# Designing a minibinder against a Paracoccus DUF1311 protein, one candidate at a time

The target is a DUF1311 domain-containing protein from Paracoccus.

Target sequence: MRGLVFAVCVMAGTASAQEPGMPEIDPLVLETCRENASQPAEQGDDADAESCIGVAAARCMEEEGGYSTAGMSHCTMQERDLWDRYLNDVYRAVMQAAEEADRINADADPAAPKQVPLLKEMQRDWIAFRDSSCAFERSIWGSGTGAATATANCLLSMTAQQTIRLERHRDRGDAG

Starting minibinder: MSFIKFLLEKFPKEPFGLIQFLFVLKEFEQQNGHPPTDEEELKEAFQKAYENGKFSLYGVNEELAEAFIDAVVEYMEMQ

Predicted complex (target, then binder):
């Protein structure tokens, strides 16, 4: 009797208590930061989208289980995934604008370079550069436990920076 | 106030730099069996990351690193 009750308590209690899992990112933390950064800069106080990189990951690291090597990597990759979704969204918007520009230029300025194939080539080259850059950054850590975190940090930074670059391009086109 | 919350409030425009700083502190802890306990060990943690060729991974220049170290020392004194 005691062995059965003990085994049941151990399995149920320890499994649930041992790992609820690493903390989940709060997407609203990043979205709020990005919304504030998109507002026009006032005198001497620039809204800076780069200041948002890492904000949701850092809040995730505050939570229980977030300030461990595995938790930090998990938090960082979750924010990278949010930036990847934003990147895909802005790439579609820039592509739609490029398609329209190429359609208009076919008549109005046929000597203009085609934007669509250049945009596709740029993004393909960026993906390859991101992957090789982050493989190089990982290699600096050797086979150590920090290699996964170094990869996550590199992917977050590069994905966020490309997102911001394309968003700035989109916003210049919208303004004018 | 938790350690990370204190640092986030102190450096609201440097969350990526803070993540790099936190990683350096965690690596020191894993190598030494304890987190850095004073300013000397905090500086040692950063110097080891630099010497291991990890400096290029940072958005953290030396001025920012010193500011983070000073903030951690302040936090320790509040405890």

Every structure here, and every gain, loss or tie, is a computed estimate rather than a measurement.

## 1. Pro15, Lys26 and Glu27

What happens when three positions on the binder's helix 2 all become greasy: Pro15 to Val, Lys26 to Ile and Glu27 to Leu?

This candidate is predicted to bind about as well as the starting design, which stays the running best. Val15 still touches the target's Gly54 and Val55 but loses Ser51. Ile26 gives up Lys26's hydrogen bond to the backbone of Tyr67, yet gains contact with Ser68 and Thr69. Leu27 keeps the contact with Trp141. The likely reading is that new nonpolar contact roughly offsets the lost hydrogen bond.

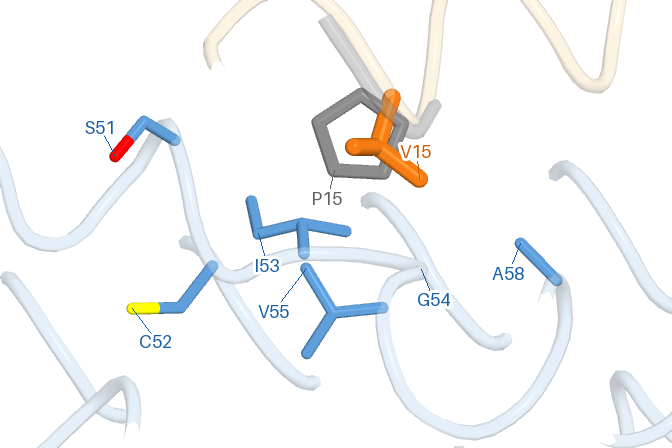
Pro15 to Val, with the old side chain in gray, the new one in orange and target residues including Ser51, Gly54 and Val55 in blue. In every panel, a dashed line is a polar contact in that particular model; the description keeps to bonds found in a majority of the models.

## 2. Pro15, Phe23 and Lys26

How does the starting design respond to Pro15 to Met, Phe23 to Asn and Lys26 to Phe, again all on helix 2?

It is predicted to bind worse, so none of these substitutions is kept. Phe23 lies against the target's Trp141, Gly146 and Thr149. Asn23 still reaches Trp141 and Thr149 and adds a hydrogen bond to the backbone of Gly146, but it is a small polar group in a largely nonpolar spot, which may cost more than the bond returns. Phe26 covers Tyr67, Ser68, Thr69 and Met72 without Lys26's hydrogen bond. Met15 shifts contact from Ser51 and Gly54 towards Ala58. The three changes cannot be separated.

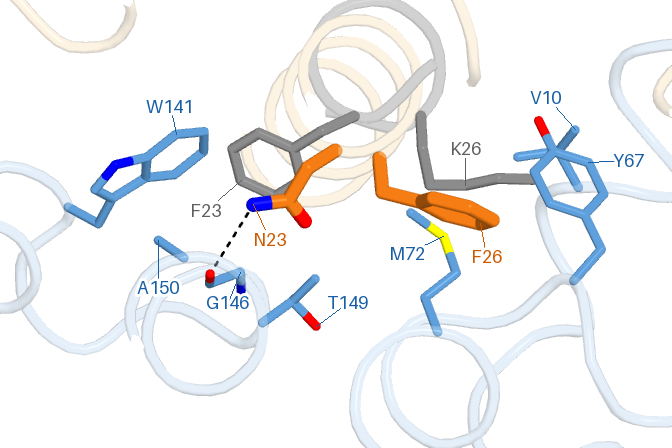
Phe23 to Asn and Lys26 to Phe, drawn with target residues including Tyr67, Met72, Trp141 and Gly146.

## 3. Ile4 and Phe23

What if Ile4 on helix 1 becomes Val, and Phe23 on helix 2 becomes Met?

This pair is predicted to bind better than the starting design. Val4 and Met23 are carried forward in the new running best. Val4 keeps all of Ile4's contacts, with the target's Met61, Glu62 and Tyr67. Met23 holds on to Trp141 and Thr149, leaves Gly146, and picks up Ala150 and Asn153. A long, flexible, nonpolar side chain plausibly suits this mixed surface, though the pair was tried together and neither change can claim the gain alone.

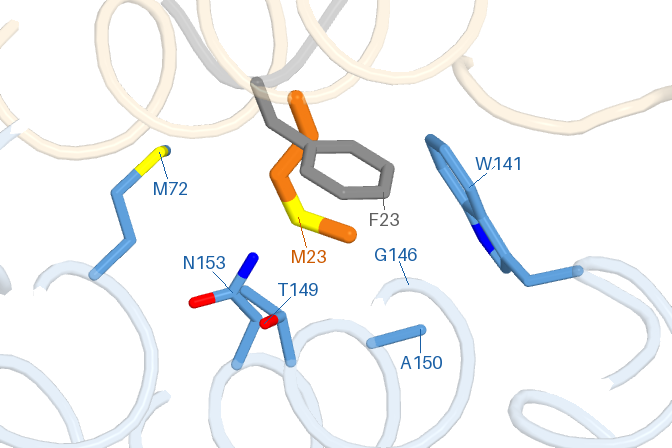
Phe23 to Met, drawn with target residues including Trp141, Thr149, Ala150 and Asn153.

## 4. Val4, Met23 and Tyr58

Where does the running best go with Val4 to Glu, Met23 back to Phe, and the loop residue Tyr58 to Pro?

It is predicted to bind far worse, and the running best stands. Glu4 loses the target's Met61 and sits beside Glu62, another acid. Phe23 returns to Trp141, Gly146 and Thr149, giving up Ala150 and Asn153. Tyr58 had touched Glu137, Cys154 and Ser157, whereas Pro58 only grazes Ser157 and Gln161. A negative charge next to Glu62 and the loss of an aromatic ring are both plausible causes, but the candidate doesn't say how much each contributes.

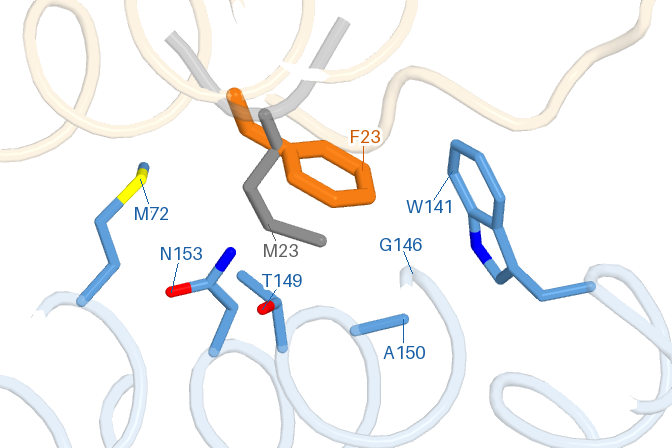
Met23 to Phe, drawn with target residues including Trp141, Gly146, Thr149 and Ala150.

## 5. Lys26 and Leu57

Does it matter if Lys26 becomes Arg while Leu57, in the loop, becomes Phe?

Hardly: the candidate is predicted to bind about the same, and the running best is unchanged. Arg26 reproduces what Lys26 does, touching the target's Tyr67 and hydrogen bonding to its backbone. Leu57 merely brushes Glu137, and Phe57 does little more, adding a faint touch on Ser157. Swapping one positively charged, hydrogen-bonding side chain for another probably explains why so little moves at position 26.

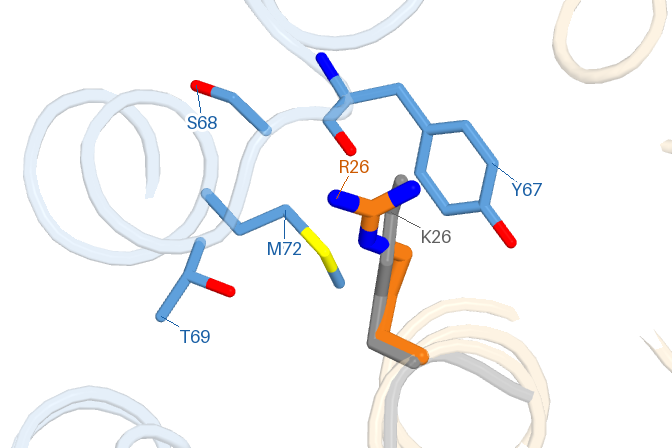
Lys26 to Arg, drawn with target residues Tyr67, Ser68, Thr69 and Met72.

## 6. Lys5 and Phe16

What becomes of the running best when Lys5 on helix 1 turns into Asn and Phe16 on helix 2 turns into Ser?

It is predicted to bind about equally well, so the running best stays put. Asn5 still touches the target's Glu62 and now hydrogen bonds to it. Phe16 covers Ile53, Asn153, Leu156 and Ser157; Ser16 loses all of that side-chain contact and keeps only the backbone-to-backbone hydrogen bond with Ile53. Such a large loss of contact for no predicted penalty hints that Phe16's ring is worth little here, perhaps because its surroundings are partly polar.

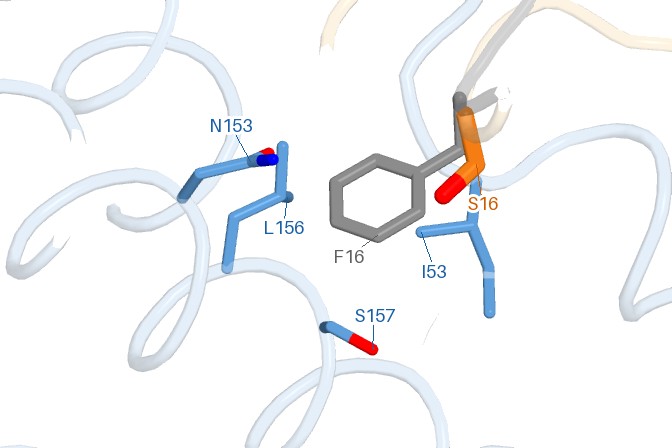
Phe16 to Ser, drawn with target residues Ile53, Asn153, Leu156 and Ser157.

## 7. Lys5, Leu22 and Tyr58

How does the running best fare with Lys5 to Asp, Leu22 to Val on helix 2, and Tyr58 to Asp?

Far worse, according to the prediction, and all three substitutions are dropped. Asp5 forms a salt bridge with the target's Arg59 but also puts its negative charge close to Glu62. Val22 keeps Leu22's contact with Tyr67. At position 58 the contacts with Glu137, Cys154 and Ser157 shrink to a light touch on Ser157 and Gln161. Trading an aromatic ring for a small acid likely hurts, but this candidate does not isolate it.

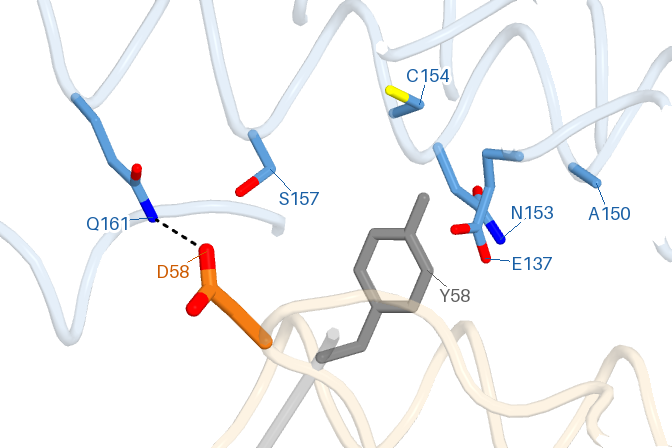
Tyr58 to Asp, drawn with target residues including Glu137, Cys154, Ser157 and Gln161.

## 8. Phe16, Gln30 and Val72

What do Phe16 to Asn, Gln30 to Asp at the far end of helix 2, and Val72 to Ala on helix 4 do together?

They give a candidate predicted to bind better, and Asn16, Asp30 and Ala72 join Val4 and Met23 in the new running best. Asn16 keeps the backbone bond with the target's Ile53 and adds hydrogen bonds to Asn153 and Ser157, while losing contact with Leu156. Asp30 only skims Thr145, and position 72 touches nothing on the target before or after. Matching a polar side chain to polar neighbors is a reasonable explanation, though the three changes arrive as a set.

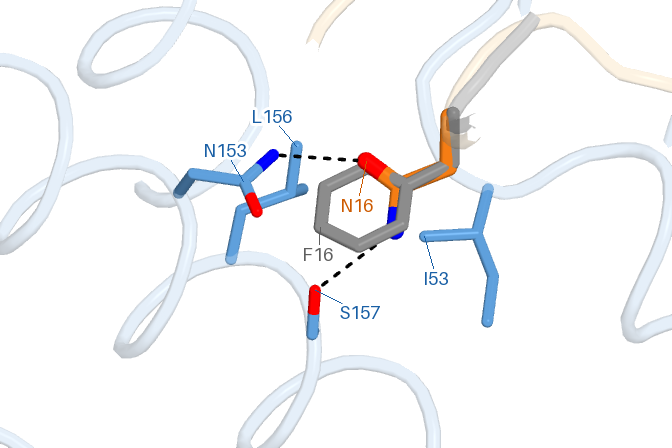
Phe16 to Asn, drawn with target residues Ile53, Asn153, Leu156 and Ser157.

## 9. Leu22 and Lys54

What follows from Leu22 to Ser on helix 2 and Lys54 to Glu in the loop?

The result is predicted to bind far worse, leaving the running best as it was. Leu22 rests on the target's Tyr67 and Met72, while Ser22 makes only faint contact there. Lys54 lies along Ile140 and Trp141, and Glu54 reaches nothing steadily. Nearby, Met23 also loses Trp141 and Ala150. A small polar group is a poor substitute for leucine against Tyr67 and Met72, which may account for part of the drop.

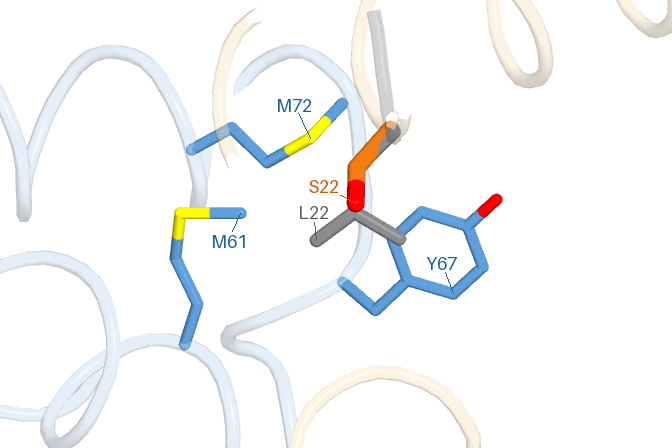
Leu22 to Ser, drawn with target residues Met61, Tyr67 and Met72.

## 10. Pro15 and Gly53

Can two tyrosines, Pro15 to Tyr on helix 2 and Gly53 to Tyr in the loop, add useful contact?

They add contact, but the candidate is predicted to bind far worse and is set aside. Tyr15 touches the target's Gly54, Val55 and Ala58, losing Ser51. Tyr53 meets Ile140 and Trp141, which Gly53 scarcely reaches. Meanwhile Ile19 loses Ala57, Gln20 loses its hydrogen bond to Asn153, and Met23 loses Asn153. The bulk of the new rings may disturb these neighbors, though which ring matters more is unclear.

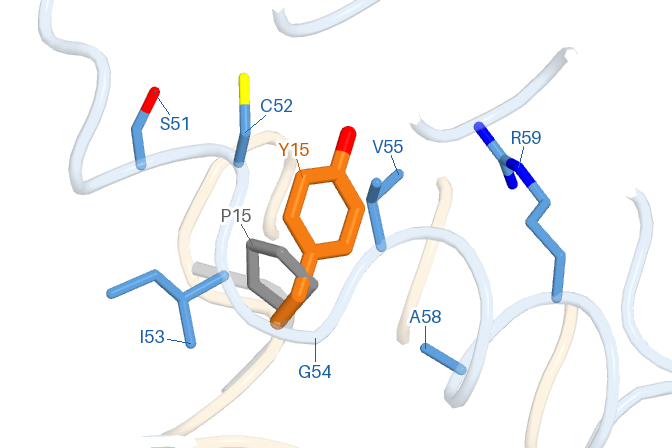
Pro15 to Tyr, drawn with target residues including Ser51, Gly54, Val55 and Ala58.

## 11. Val4, Glu27 and Leu57

What is the effect of Val4 to Leu, Glu27 to Asn and Leu57 to Phe?

The candidate is predicted to bind far worse, and the running best holds. Leu4 keeps the target's Met61 and Glu62 but loses Tyr67. Asn27 still touches Trp141, and Phe57 makes only light contact around Phe136. Elsewhere Leu8 loses Arg59, Leu22 loses Met72, and Phe55 loses its backbone's hydrogen bond to Glu137. Leucine's extra size at position 4 may be awkward, but the contacts do not fully explain so large a fall.

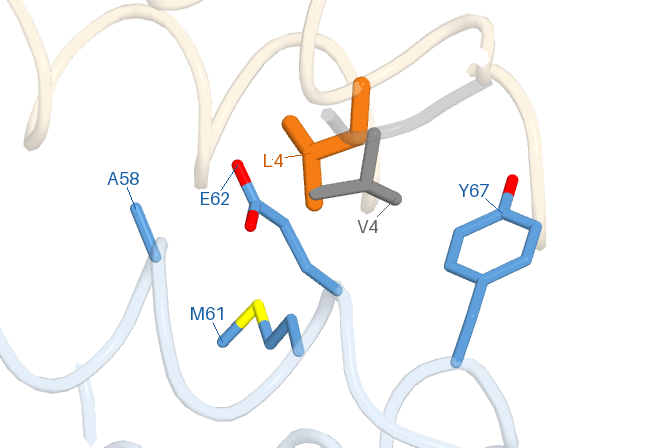
Val4 to Leu, drawn with target residues Ala58, Met61, Glu62 and Tyr67.

## 12. Lys5 and Lys54

What changes when both lysines lose their positive charge, Lys5 to Glu and Lys54 to Leu?

This one is predicted to bind worse, so both lysines remain. Glu5 stays against the target's Glu62, now acid beside acid, and that repulsion is a likely cost. Leu54 keeps Lys54's contacts with Ile140 and Trp141. However, the neighboring Phe55 loses both its contact with Trp141 and its backbone's hydrogen bond to Glu137. New hydrogen bonds from Glu27, Asp30 and Tyr58 do not make up the difference.

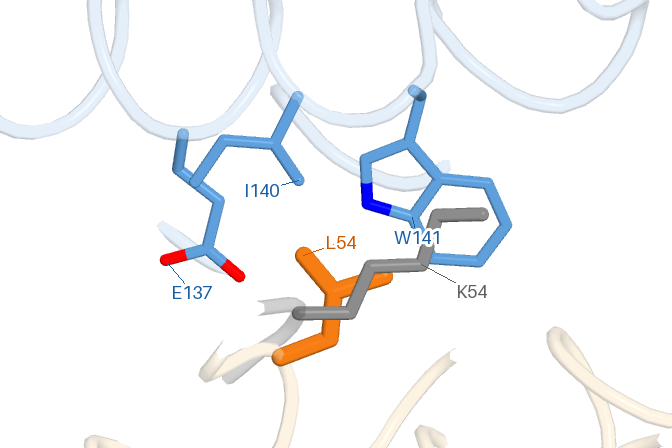
Lys54 to Leu, drawn with target residues Glu137, Ile140 and Trp141.

## 13. Leu25 and Asp30

And if the changes are gentler, Leu25 to Ile and Asp30 to Glu, both on helix 2?

The candidate is predicted to bind about the same, and the running best is retained. Residue 25 just grazes the target's Tyr67 in either form. Glu30, with its longer side chain, gains a good deal on paper: contact with Gly144 and Thr145, plus hydrogen bonds to Thr145 and its backbone. That these bring no predicted advantage suggests that polar contact at this edge is worth little.

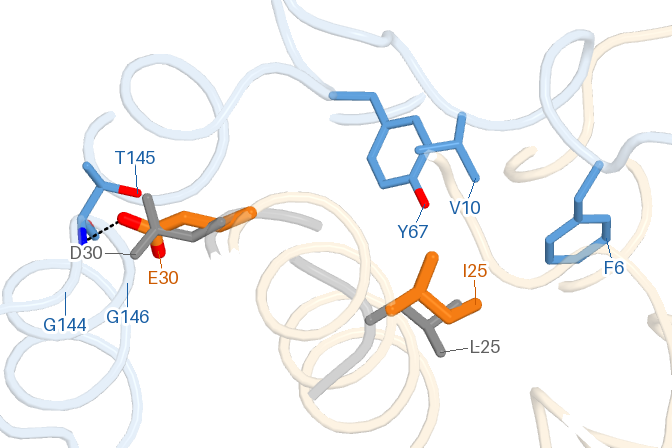
Asp30 to Glu and Leu25 to Ile, drawn with target residues including Tyr67, Gly144, Thr145 and Gly146.

## 14. Pro15, Lys54 and Phe55

How does the running best take Pro15 to Lys, Lys54 to Leu and Phe55 to Ile?

It is predicted to bind far worse, and nothing is carried forward. Lys15 keeps the target's Gly54 and Val55 but not Ser51. Leu54 again retains Ile140 and Trp141. Ile55 has no steady contact at all, where Phe55 touches Trp141 and its backbone hydrogen bonds to Glu137. Losing an aromatic ring beside Trp141 is a plausible contributor, alongside the new charge at position 15.

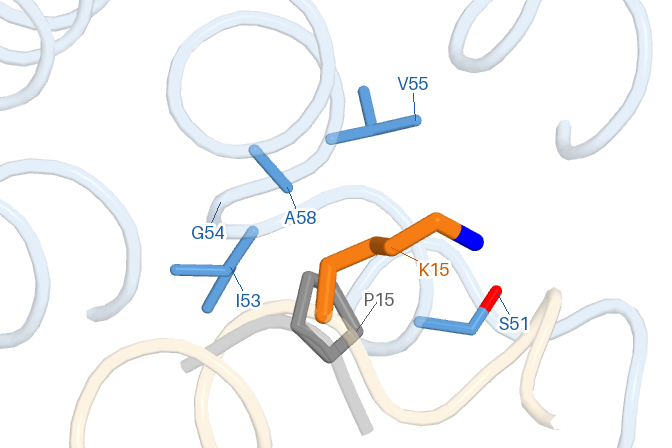
Pro15 to Lys, drawn with target residues including Ser51, Gly54, Val55 and Ala58.

## 15. Met23, Phe55 and Tyr58

What does the model make of Met23 to Phe, Phe55 to Glu and Tyr58 to Phe?

It predicts far worse binding, and the running best survives intact. Met23 touches the target's Met72, Trp141, Thr149, Ala150 and Asn153; Phe23 keeps only Thr149. Glu55 loses both Trp141 and the bond to Glu137. Phe58 retains Ser157 but not Cys154. The stiffer ring at position 23 and the charge at position 55 may both do harm, and the candidate leaves their shares unresolved.

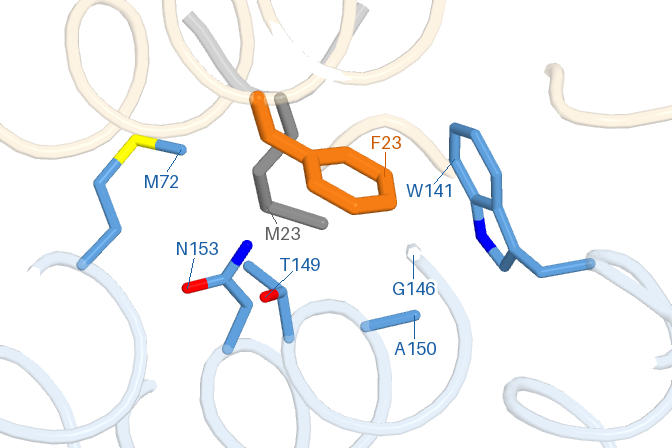
Met23 to Phe, drawn with target residues including Met72, Trp141, Thr149 and Asn153.

## 16. Phe3, Pro15 and Lys26

What comes of Phe3 to Trp on helix 1, with Pro15 to Arg and Lys26 to Ala on helix 2?

The combination is predicted to bind far worse and is discarded. Trp3 makes only slight contact with the target's Tyr67, which Phe3 covers properly. Arg15 gains hydrogen bonds to the backbones of Ser51 and Ile53, and Ala26 still meets Tyr67 and Ser68. But Asn16 loses its hydrogen bonds to Ile53 and Asn153. The larger side chains at positions 3 and 15 may fit poorly, which new hydrogen bonds do not rescue.

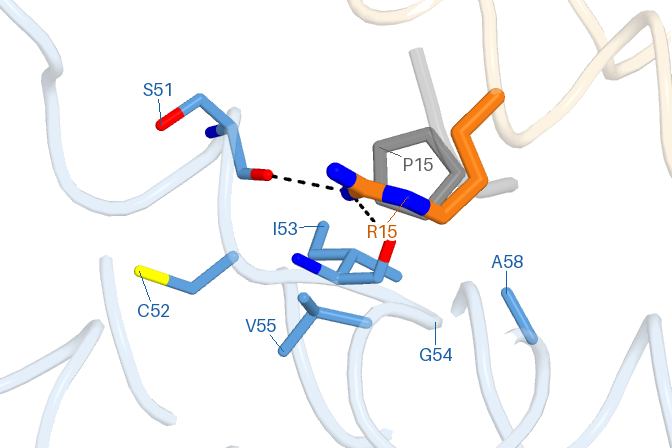
Pro15 to Arg, drawn with target residues including Ser51, Ile53, Gly54 and Val55.

## 17. Leu25, Lys54 and Leu57

What happens with Leu25 to Ile, Lys54 to Tyr and Leu57 to His?

The candidate is predicted to bind worse, so the running best stays. Tyr54 keeps the target's Ile140 and Trp141, and Ile25 grazes Tyr67 as Leu25 does. His57 loses a faint touch on Phe136. Nearby, Phe55's backbone loses its hydrogen bond to Glu137, and Met23 loses Met72. Since Leu25 to Ile is tolerated in candidate 13, suspicion falls on the two loop substitutions, perhaps through tyrosine's bulk.

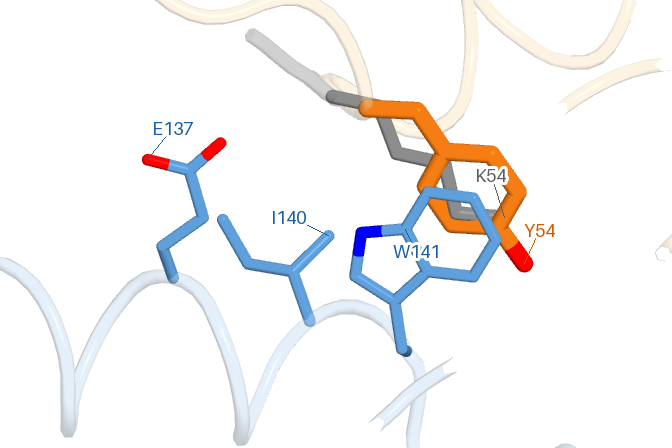
Lys54 to Tyr, drawn with target residues Glu137, Ile140 and Trp141.

## What does this target want from a binder?

The overall best is the candidate from trial 8, which carries Val4, Met23, Asn16, Asp30 and Ala72 and is predicted to bind better than the starting design.

Final design: MSFVKFLLEKFPKEPNGLIQFLMVLKEFEDQNGHPPTDEEELKEAFQKAYENGKFSLYGVNEELAEAFIDAAVEYMEMQ

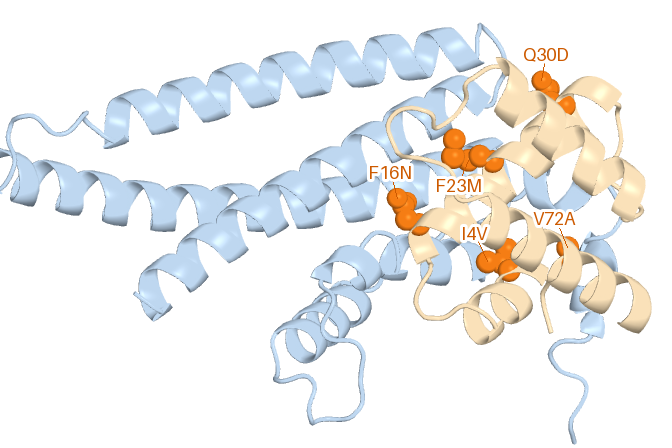
The whole final complex, with the target in pale blue, the binder in pale orange and the side chains that differ from the start as orange spheres.

The predictions favor a nonpolar core from helices 1 and 2. Val4, Leu8, Ile19 and Leu22 cover the target's Ala58, Met61, Tyr67 and Met72, and medium-sized greasy side chains suit them. Glu or Leu at position 4, and Ser or Val at 22, appear only in candidates that fall far behind. Met23 looks best as a flexible nonpolar residue against Trp141, Thr149 and Ala150; both returns to Phe accompany large losses.

Position 16 favors a small polar residue: Ser is tolerated, and Asn, near Asn153 and Ser157, comes with a gain. Next to Glu62, position 5 accepts Lys or Asn, while both candidates with an acid there do worse. Position 26 is forgiving of Arg and perhaps Ile. Pro15 is best left alone or made Val, since Met, Tyr, Lys and Arg all come with losses.

In the loop, keep Phe55 and Tyr58 aromatic, and keep Lys54 along Ile140 and Trp141; every candidate that changes any of these three does worse. Most of these lessons come from substitutions made together, so they are leads to test singly. The broadest one is that extra contacts or hydrogen bonds do not by themselves predict a better binder.